Scientist: The target is the bacterial ribosome-associated translation inhibitor RaiA: MEMRISARHFELDSAIKSYAEKRLGDIDKYFNRITDAELILTKENYRYTAELILSVPQRKLMAKATDDELTVALDMLSTKIEAQLSKFKEKLKNHRP

The starting design is an 81-residue minibinder: SEDEEELAILEKIDEILDRIMRYLSKRIVELQDIIDEEDEEEEDEGAEDEIDRILMRLLNIKQYLQQIDFRVEERIERLRQ

Predicted complex (target, then binder):
């Protein structure tokens, strides 16, 4: 899965970019029809917010997590988006055309 | 100078975009939470479809603003060199 990563109000270094790709790259395990992924990392004062917007067939999903440490925010984000994808996958299974 | 005036305007635009995008993110999360609660209680699917449509519009707007903000921040960086 190819994910666009943007950083606002701080410079994104290669270590953070690699960590984000490692932690969030596994979401294909939950749903293999992801058509686009956008990760937005924002620094405000001493806190980091990580937001992930996923495009799936006919819908978009977003998860958001905030922490003093960017890697912790990314870990929390990974957990939240996996839960949202799991719920979305259940909706598709129960709502058959 | 023209560059300093342009930089000041762009920095204000960036601040405004930041506030709007933060507001949108808050509303998107709130709407997603509402959908999650309705699914667990098996509420009216018609109401869920309307919330889904609003959610999609907000996400599209947020991503569009993010594209604009990216270009604004690129221009700011070039003017600061």
């Amino acid at each position: 899965m190819e994910m666009r990563i943007s950083a606002r109000h701080f410079e994104l270094d290669s270590a953070i970019k690699s960590y984000a790709e490692k932690r969030l790259g596994d979401i294909d395990k939950y749903f293999n029809r992801i058509t686009d992924a956008e990760l937005i990392l924002t620094k405000e004062n001493y806190r980091y917010t990580a937001e992930l917007i996923l495009s799936v067939p006919q819908r978009k999903l977003m998860a958001k997590a905030t922490d003093d440490e960017l890697t912790v925010a990314l870990d929390m984000l990974s957990t939240k988006i996996e839960a949202q994808l799991s719920k979305f996958k259940e909706k598709l299974k129960n709502h058959r055309p | 100078s023209e560059d300093e005036e342009e930089l000041a305007i762009l920095e204000k635009i960036d601040e405004i975009l930041d506030r709007i995008m933060r507001y949108l993110s808050k509303r998107i999360v709130e709407l997603q939470d509402i959908i999650d609660e309705e699914d667990e209680e098996e509420e009216d699917e018609g109401a869920e479809d309307e919330i889904d449509r609003i959610l999609m519009r907000l996400l599209n707007i947020k991503q569009y603003l993010q594209q604009i903000d990216f270009r604004v921040e690129e221009r700011i960086e070039r003017l600061r060199q």

Where do they meet?

Colleague: Two binder helices lie against the target's strands, covering nonpolar Ile40, Ile53 and Met62 amid charged residues such as Arg8, Glu38, Glu51 and Lys60. The site extends to Lys87 and Lys91 on a target helix. All structures and outcomes here come from computation, not measurement. Each substitution is in the binder, and each variant is compared with the parent, the best design so far.

Scientist: Is this binder improved by serine 25 to asparagine with asparagine 60 to lysine?

Colleague: It appears not; predicted binding worsens sharply. In the parent, Ser25 hydrogen-bonds to target Glu51, and Asn60 to target Lys60. The variant has no reliable pose to inspect. Asparagine may fit poorly, or the new lysine may repel the target's, but the two effects can't be separated.

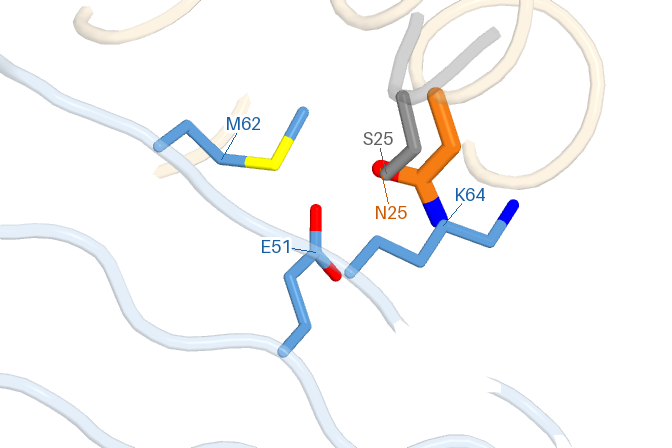
Serine 25 to asparagine near target Glu51, Met62 and Lys64, with the old side chain gray, the new orange and target residues blue. Dashes in these pictures mark polar contacts in a single prediction; the text follows the consensus of the predictions, so the two can differ.

Scientist: What's the likely effect of glutamine 32 to arginine with isoleucine 35 to leucine?

Colleague: Likely a large loss in binding. Gln32 hydrogen-bonds to the backbone of target Met62, while Ile35 only grazes target Arg59 and Lys91. The new placement is uncertain, though arginine could be unwelcome in such positive surroundings.

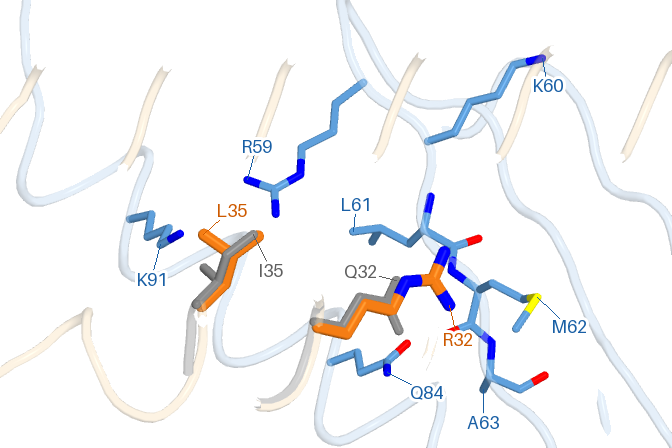
Glutamine 32 to arginine and isoleucine 35 to leucine, overlaid on the parent's pose near target Arg59, Met62 and Lys91.

Scientist: Would aspartate 18 to glutamine with leucine 59 to valine disrupt binding?

Colleague: Yes, binding is predicted to weaken, and no dependable pose emerges. Asp18 forms a salt bridge with target Arg8, which neutral glutamine cannot do. Leu59 rests against target Ile53, Lys60 and Met62, where shorter valine might leave a gap. Either could matter.

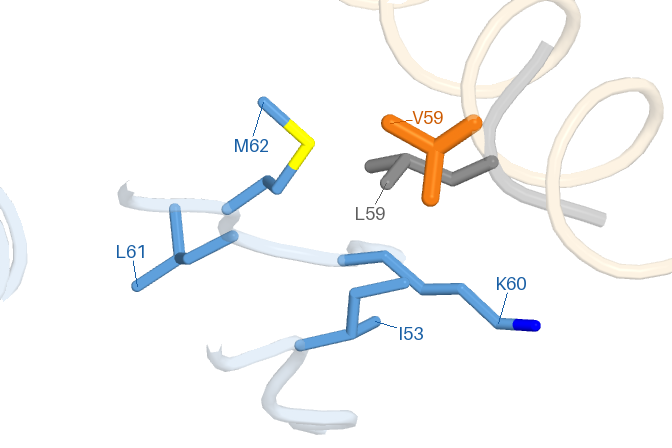
Leucine 59 to valine beside target Ile53, Lys60 and Met62.

Scientist: Do aspartate 18 to tyrosine and aspartate 36 to glutamate improve the binder?

Colleague: It appears not; predicted binding hardly changes. Tyr18 gives up the bridge to target Arg8, but lies against target Thr42 and Glu44 and hydrogen-bonds to the latter, perhaps compensating. Glu36 preserves the salt bridge to target Lys87. The starting design remains the parent.

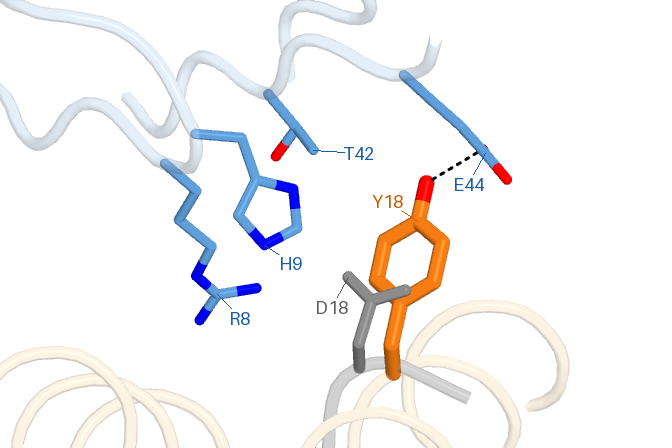
Aspartate 18 to tyrosine among target Arg8, His9, Thr42 and Glu44.

Scientist: What should we expect from methionine 21 to glutamate with glutamine 32 to phenylalanine?

Colleague: Likely a steep loss in binding, with no trustworthy pose. Met21 only brushes target Arg8. Phenylalanine's ring cannot reproduce Gln32's hydrogen bond to the target backbone, which is a plausible cause, although the added charge at 21 may contribute.

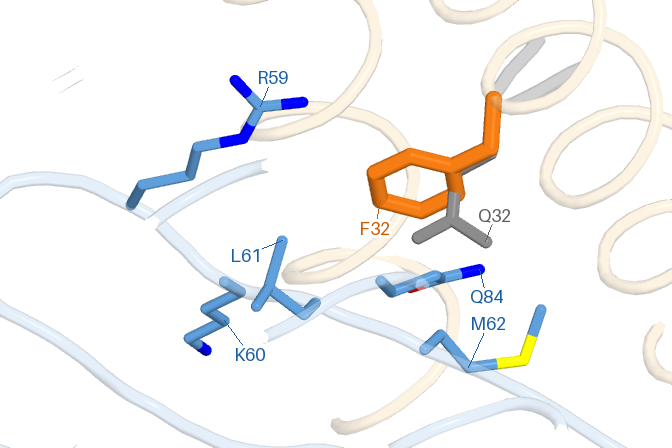
Glutamine 32 to phenylalanine near target Lys60, Leu61 and Met62.

Scientist: Would serine 25 to alanine with glutamate 40 to threonine disrupt binding?

Colleague: Yes, severely, according to the prediction, which cannot place the binder with confidence. Alanine lacks the hydroxyl that bonds to target Glu51, and threonine lacks the charge that pairs with target Lys87. Two polar links go at once, so neither takes the blame alone.

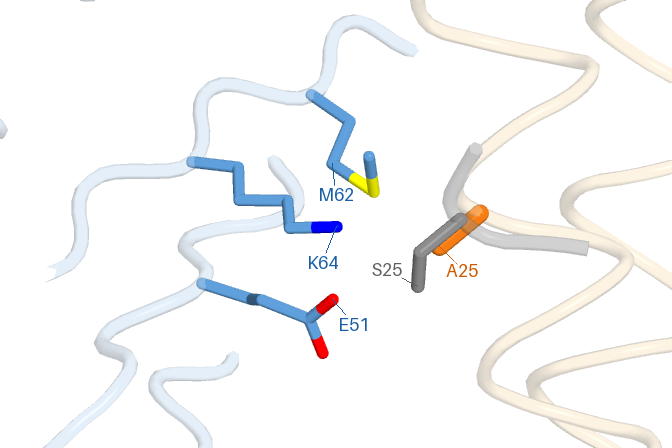
Serine 25 to alanine, overlaid on the parent's pose near target Glu51, Met62 and Lys64.

Scientist: Is the binder improved by glutamate 48 to aspartate?

Colleague: It appears so; predicted binding strengthens, and this variant becomes the parent. Glu48, on the second helix, forms a salt bridge with target Lys91, whereas the shorter Asp48 makes no lasting contact. The contacts don't explain the gain, but that bridge seems dispensable.

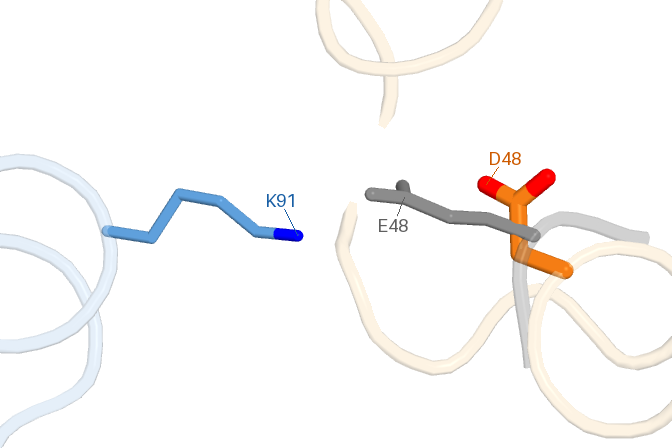
Glutamate 48 to aspartate near target Lys91.

Scientist: What's the likely effect of aspartate 14 to glutamine with serine 25 to glutamine?

Colleague: Likely a large loss in binding. Position 14 goes from skimming target Arg8 and His9 to no stable contact. Gln25 leans on target Lys64 instead of bonding to Glu51. Binder Asp18 loses its bridge to target Arg8, and binder Lys62 its packing against target Ile53 and Met62. Binder Asp52, Asn60 and Gln66 gain contacts, suggesting that the helices shift into a poorer fit.

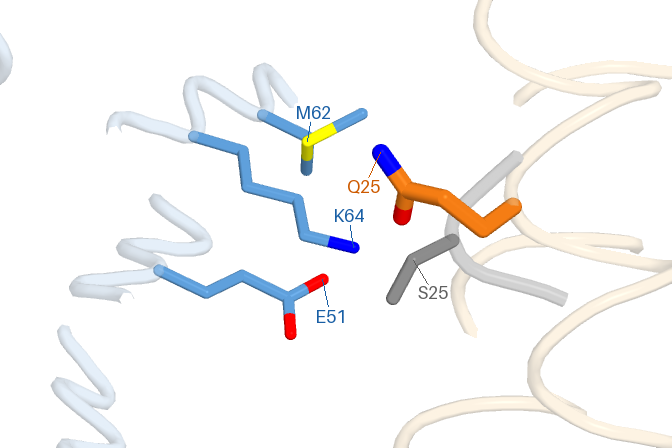
Serine 25 to glutamine near target Glu51, Met62 and Lys64.

Scientist: Would valine 29 to isoleucine with glutamine 66 to asparagine disrupt binding?

Colleague: No, the pair is predicted to enhance it, and both carry forward. Val29 scarcely reaches target Met62 and Lys64, while isoleucine, one carbon larger, settles against Met62. Asn66 keeps glutamine's packing on target Ile40 and adds hydrogen bonds to target Ser6 and Glu38, presumably because the shorter side chain positions its amide better. Either or both could supply the gain.

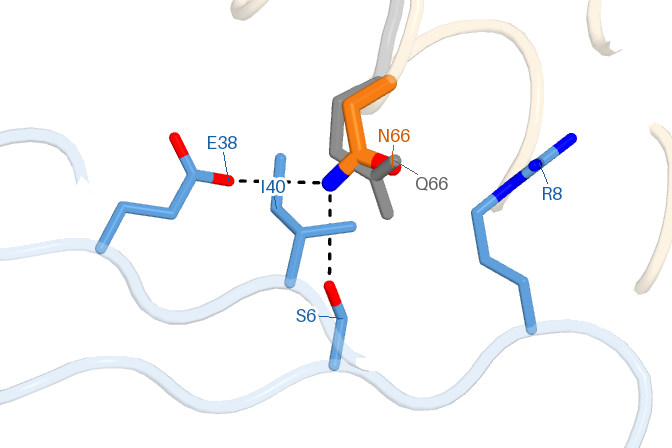
Glutamine 66 to asparagine among target Ser6, Arg8, Glu38 and Ile40.

Scientist: Do serine 25 to lysine and isoleucine 28 to phenylalanine improve the binder?

Colleague: It appears not; predicted binding falls steeply and the pose becomes unreliable. Ser25 bonds to target Glu51, and Ile28 sits against target Met62. Lysine could in principle pair with that glutamate, but both replacements are bulkier and may crowd the interface.

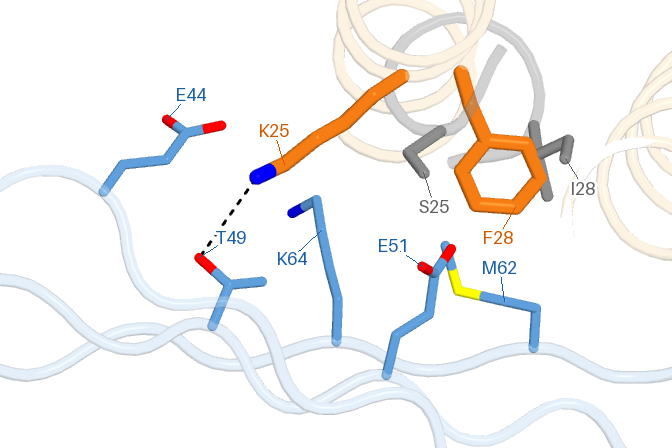
Serine 25 to lysine and isoleucine 28 to phenylalanine near target Glu51, Met62 and Lys64.

Scientist: What's likely with isoleucine 35 to valine and leucine 59 to isoleucine?

Colleague: Likely no real change in binding, so the parent stays. Position 35 remains at the fringe of target Arg59 and Lys91. Ile59 holds target Ile53 and Lys60 but lets go of Leu61 and Met62. Binder Asp36 loses its bridge to target Lys87, and binder Lys62 its contact with target Ile53, without evident cost.

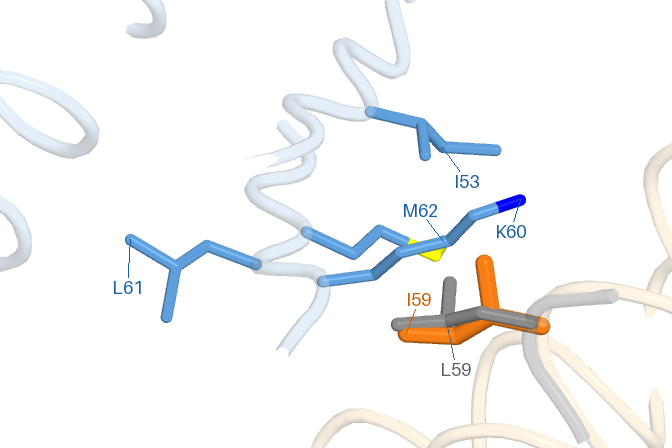
Leucine 59 to isoleucine beside target Ile53, Lys60, Leu61 and Met62.

Scientist: Would glutamine 32 to leucine with asparagine 60 to glutamine disrupt binding?

Colleague: Yes, the prediction shows heavy disruption and no credible pose. Leucine has no polar group to bond to the backbone of target Met62. Glutamine keeps Asn60's amide, but its extra length may misalign the bond to target Lys60. Both remain suspects.

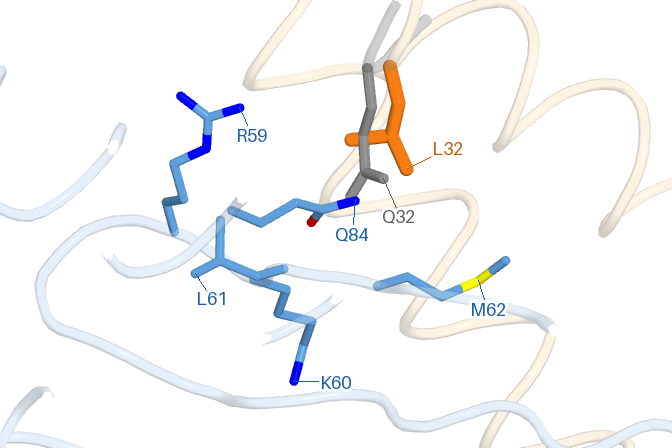
Glutamine 32 to leucine near target Lys60, Leu61 and Met62.

Scientist: Is the binder improved by aspartate 48 to arginine with phenylalanine 70 to methionine?

Colleague: It appears so; predicted binding rises, making this the new parent. Neither old residue has a persistent target contact. Arg48 just reaches target His95, while Met70 lies against target Ser6 and Ala7, and binder Glu73 gains a hydrogen bond to the backbone of target His9. Flexible methionine may follow the strand better than a rigid ring, though its share of the gain isn't isolated.

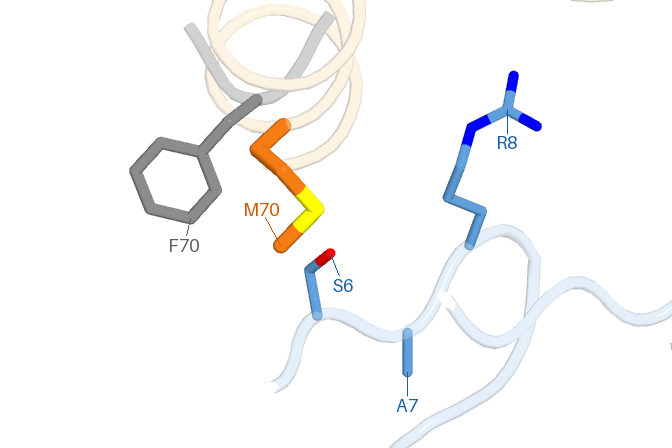
Phenylalanine 70 to methionine beside target Ser6, Ala7 and Arg8.

Scientist: What's the likely effect of lysine 26 to asparagine with leucine 59 to isoleucine?

Colleague: Likely little change in binding, and neither is kept. Asn26 hydrogen-bonds to target Lys64, where lysine has no regular partner. Binder Gln32 gains packing on target Met62, and binder Asp36 a bridge to target Lys91. However, binder residues 59 and 29 lose target Met62, the latter moving to Lys64, and binder Lys62 loses target Ile53. The exchanges seem to balance.

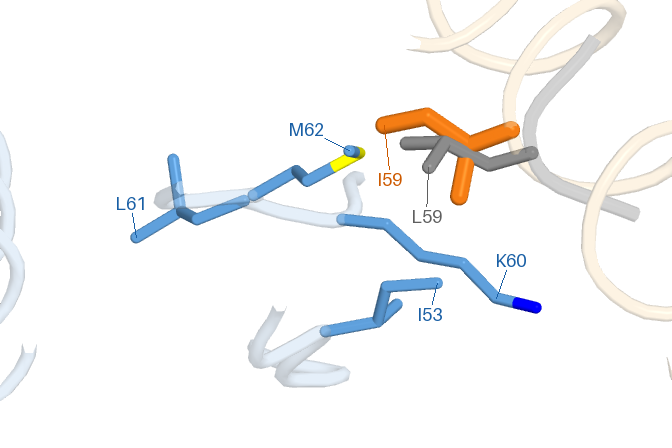
Leucine 59 to isoleucine near target Ile53, Lys60 and Met62.

Scientist: Would isoleucine 35 to valine alone disrupt binding?

Colleague: No, modelled binding looks undisturbed. Both side chains make only glancing contact with target Arg59 and Lys91, so one carbon probably matters little. Binder Asp36 picks up a bridge to target Lys91, but the parent stands.

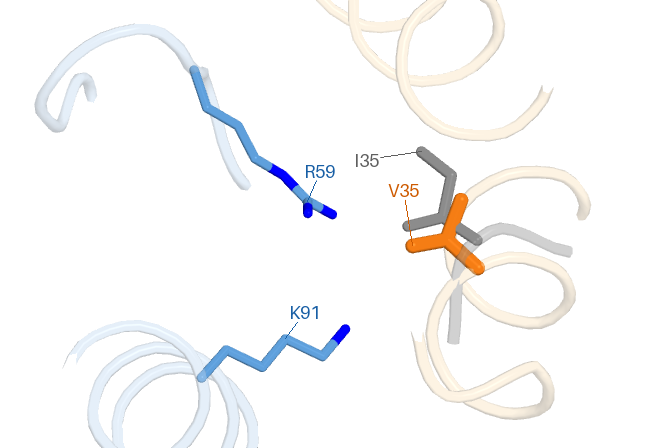
Isoleucine 35 to valine near target Arg59 and Lys91.

Scientist: Is the binder improved by glutamine 32 to glycine?

Colleague: It appears not; predicted binding worsens. The hydrogen bond to the backbone of target Met62 disappears with nothing replacing it, and binder Arg48 ends up near the similarly charged target Arg59. This substitution comes alone, so it shows that position 32 matters in the model. Glycine may also loosen the helix, but the missing amide fits the losses with arginine, phenylalanine and leucine too.

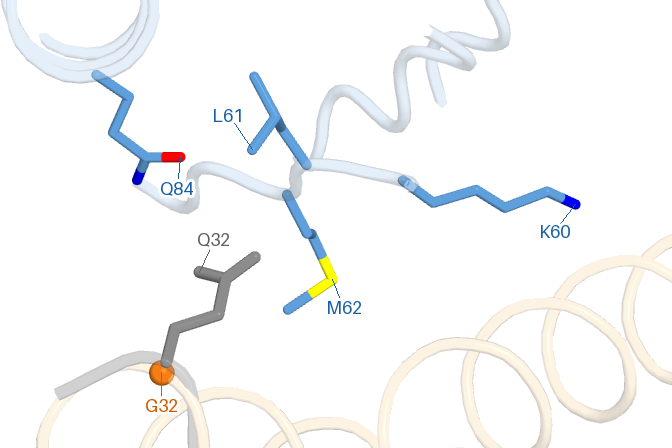
Glutamine 32 to glycine near target Lys60, Leu61 and Met62.

Scientist: What's the likely effect of leucine 59 to isoleucine by itself?

Colleague: Likely no real change in binding, so leucine stays. Ile59 retains target Ile53 and Lys60 but not Met62, which binder Gln32 now rests against. Binder Lys62 again loses target Ile53. The patch seems to accept either shape of a nonpolar side chain this size.

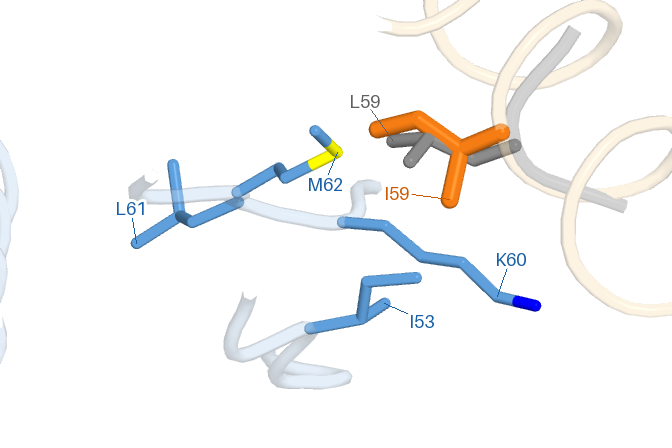
Leucine 59 to isoleucine with target Ile53, Lys60, Leu61 and Met62.

Scientist: Would aspartate 39 to asparagine with leucine 59 to isoleucine disrupt binding?

Colleague: No, predicted binding is about the same. Asn39 loses both the packing and the salt bridge with target Lys91, but binder Asp36 takes over the bridge, perhaps covering the loss. Ile59 and binder Lys62 shed the same contacts as before, and binder Asp14 loses a hydrogen bond to target His9. The parent is retained.

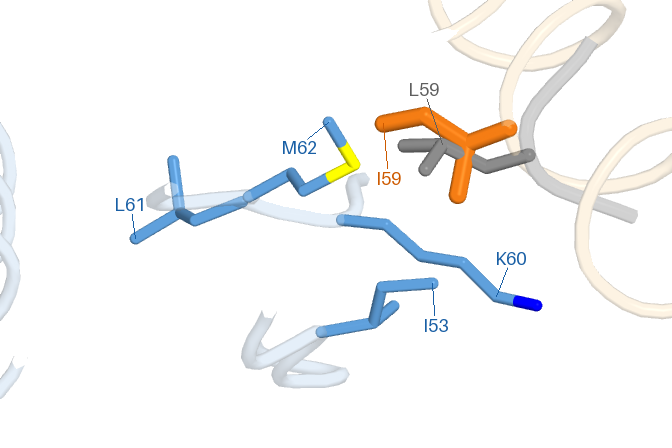
Leucine 59 to isoleucine alongside target Ile53, Lys60 and Met62.

Scientist: Which design is best overall?

Colleague: The one carrying valine 29 to isoleucine, glutamate 48 to arginine by way of aspartate, glutamine 66 to asparagine and phenylalanine 70 to methionine. Its interface is confidently modelled, and it is predicted to bind far better than the starting design: SEDEEELAILEKIDEILDRIMRYLSKRIIELQDIIDEEDEEEEDEGARDEIDRILMRLLNIKQYLNQIDMRVEERIERLRQ

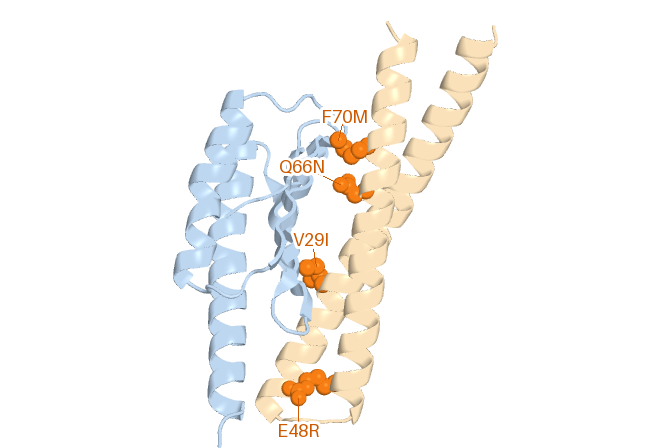
The whole final complex, with the target pale blue, the binder pale orange and side chains that differ from the start as orange spheres.

Scientist: So what does this target want from a binder?

Colleague: The predictions favor nonpolar cover over target Ile53 and Met62, supplied by binder Ile28, Ile29 and leucine or isoleucine at 59, with binder Met56 against target Arg59 and Lys60. Around that, they favor well-fitted polar groups: binder Gln32 to the backbone of target Met62, a small hydroxyl at 25 for target Glu51, and a short amide at 66 for target Ser6 and Glu38. Methionine at 70 appears to suit the strand at target Ser6 and Ala7.

The best design also pairs binder Lys62 with target Glu51, Gln63 with target Glu38, and Asp18 and Asp69 with target Arg8. Binder positions 35, 39 and 48 look more forgiving, and an extra salt bridge toward the target's helix need not help.

The predictions argue against replacing Gln32 or Ser25, although the serine only ever changes alongside another residue. With the same caveat, they discourage valine at 59, an aromatic ring at 28, and longer or positive side chains at 60, facing the target's lysine.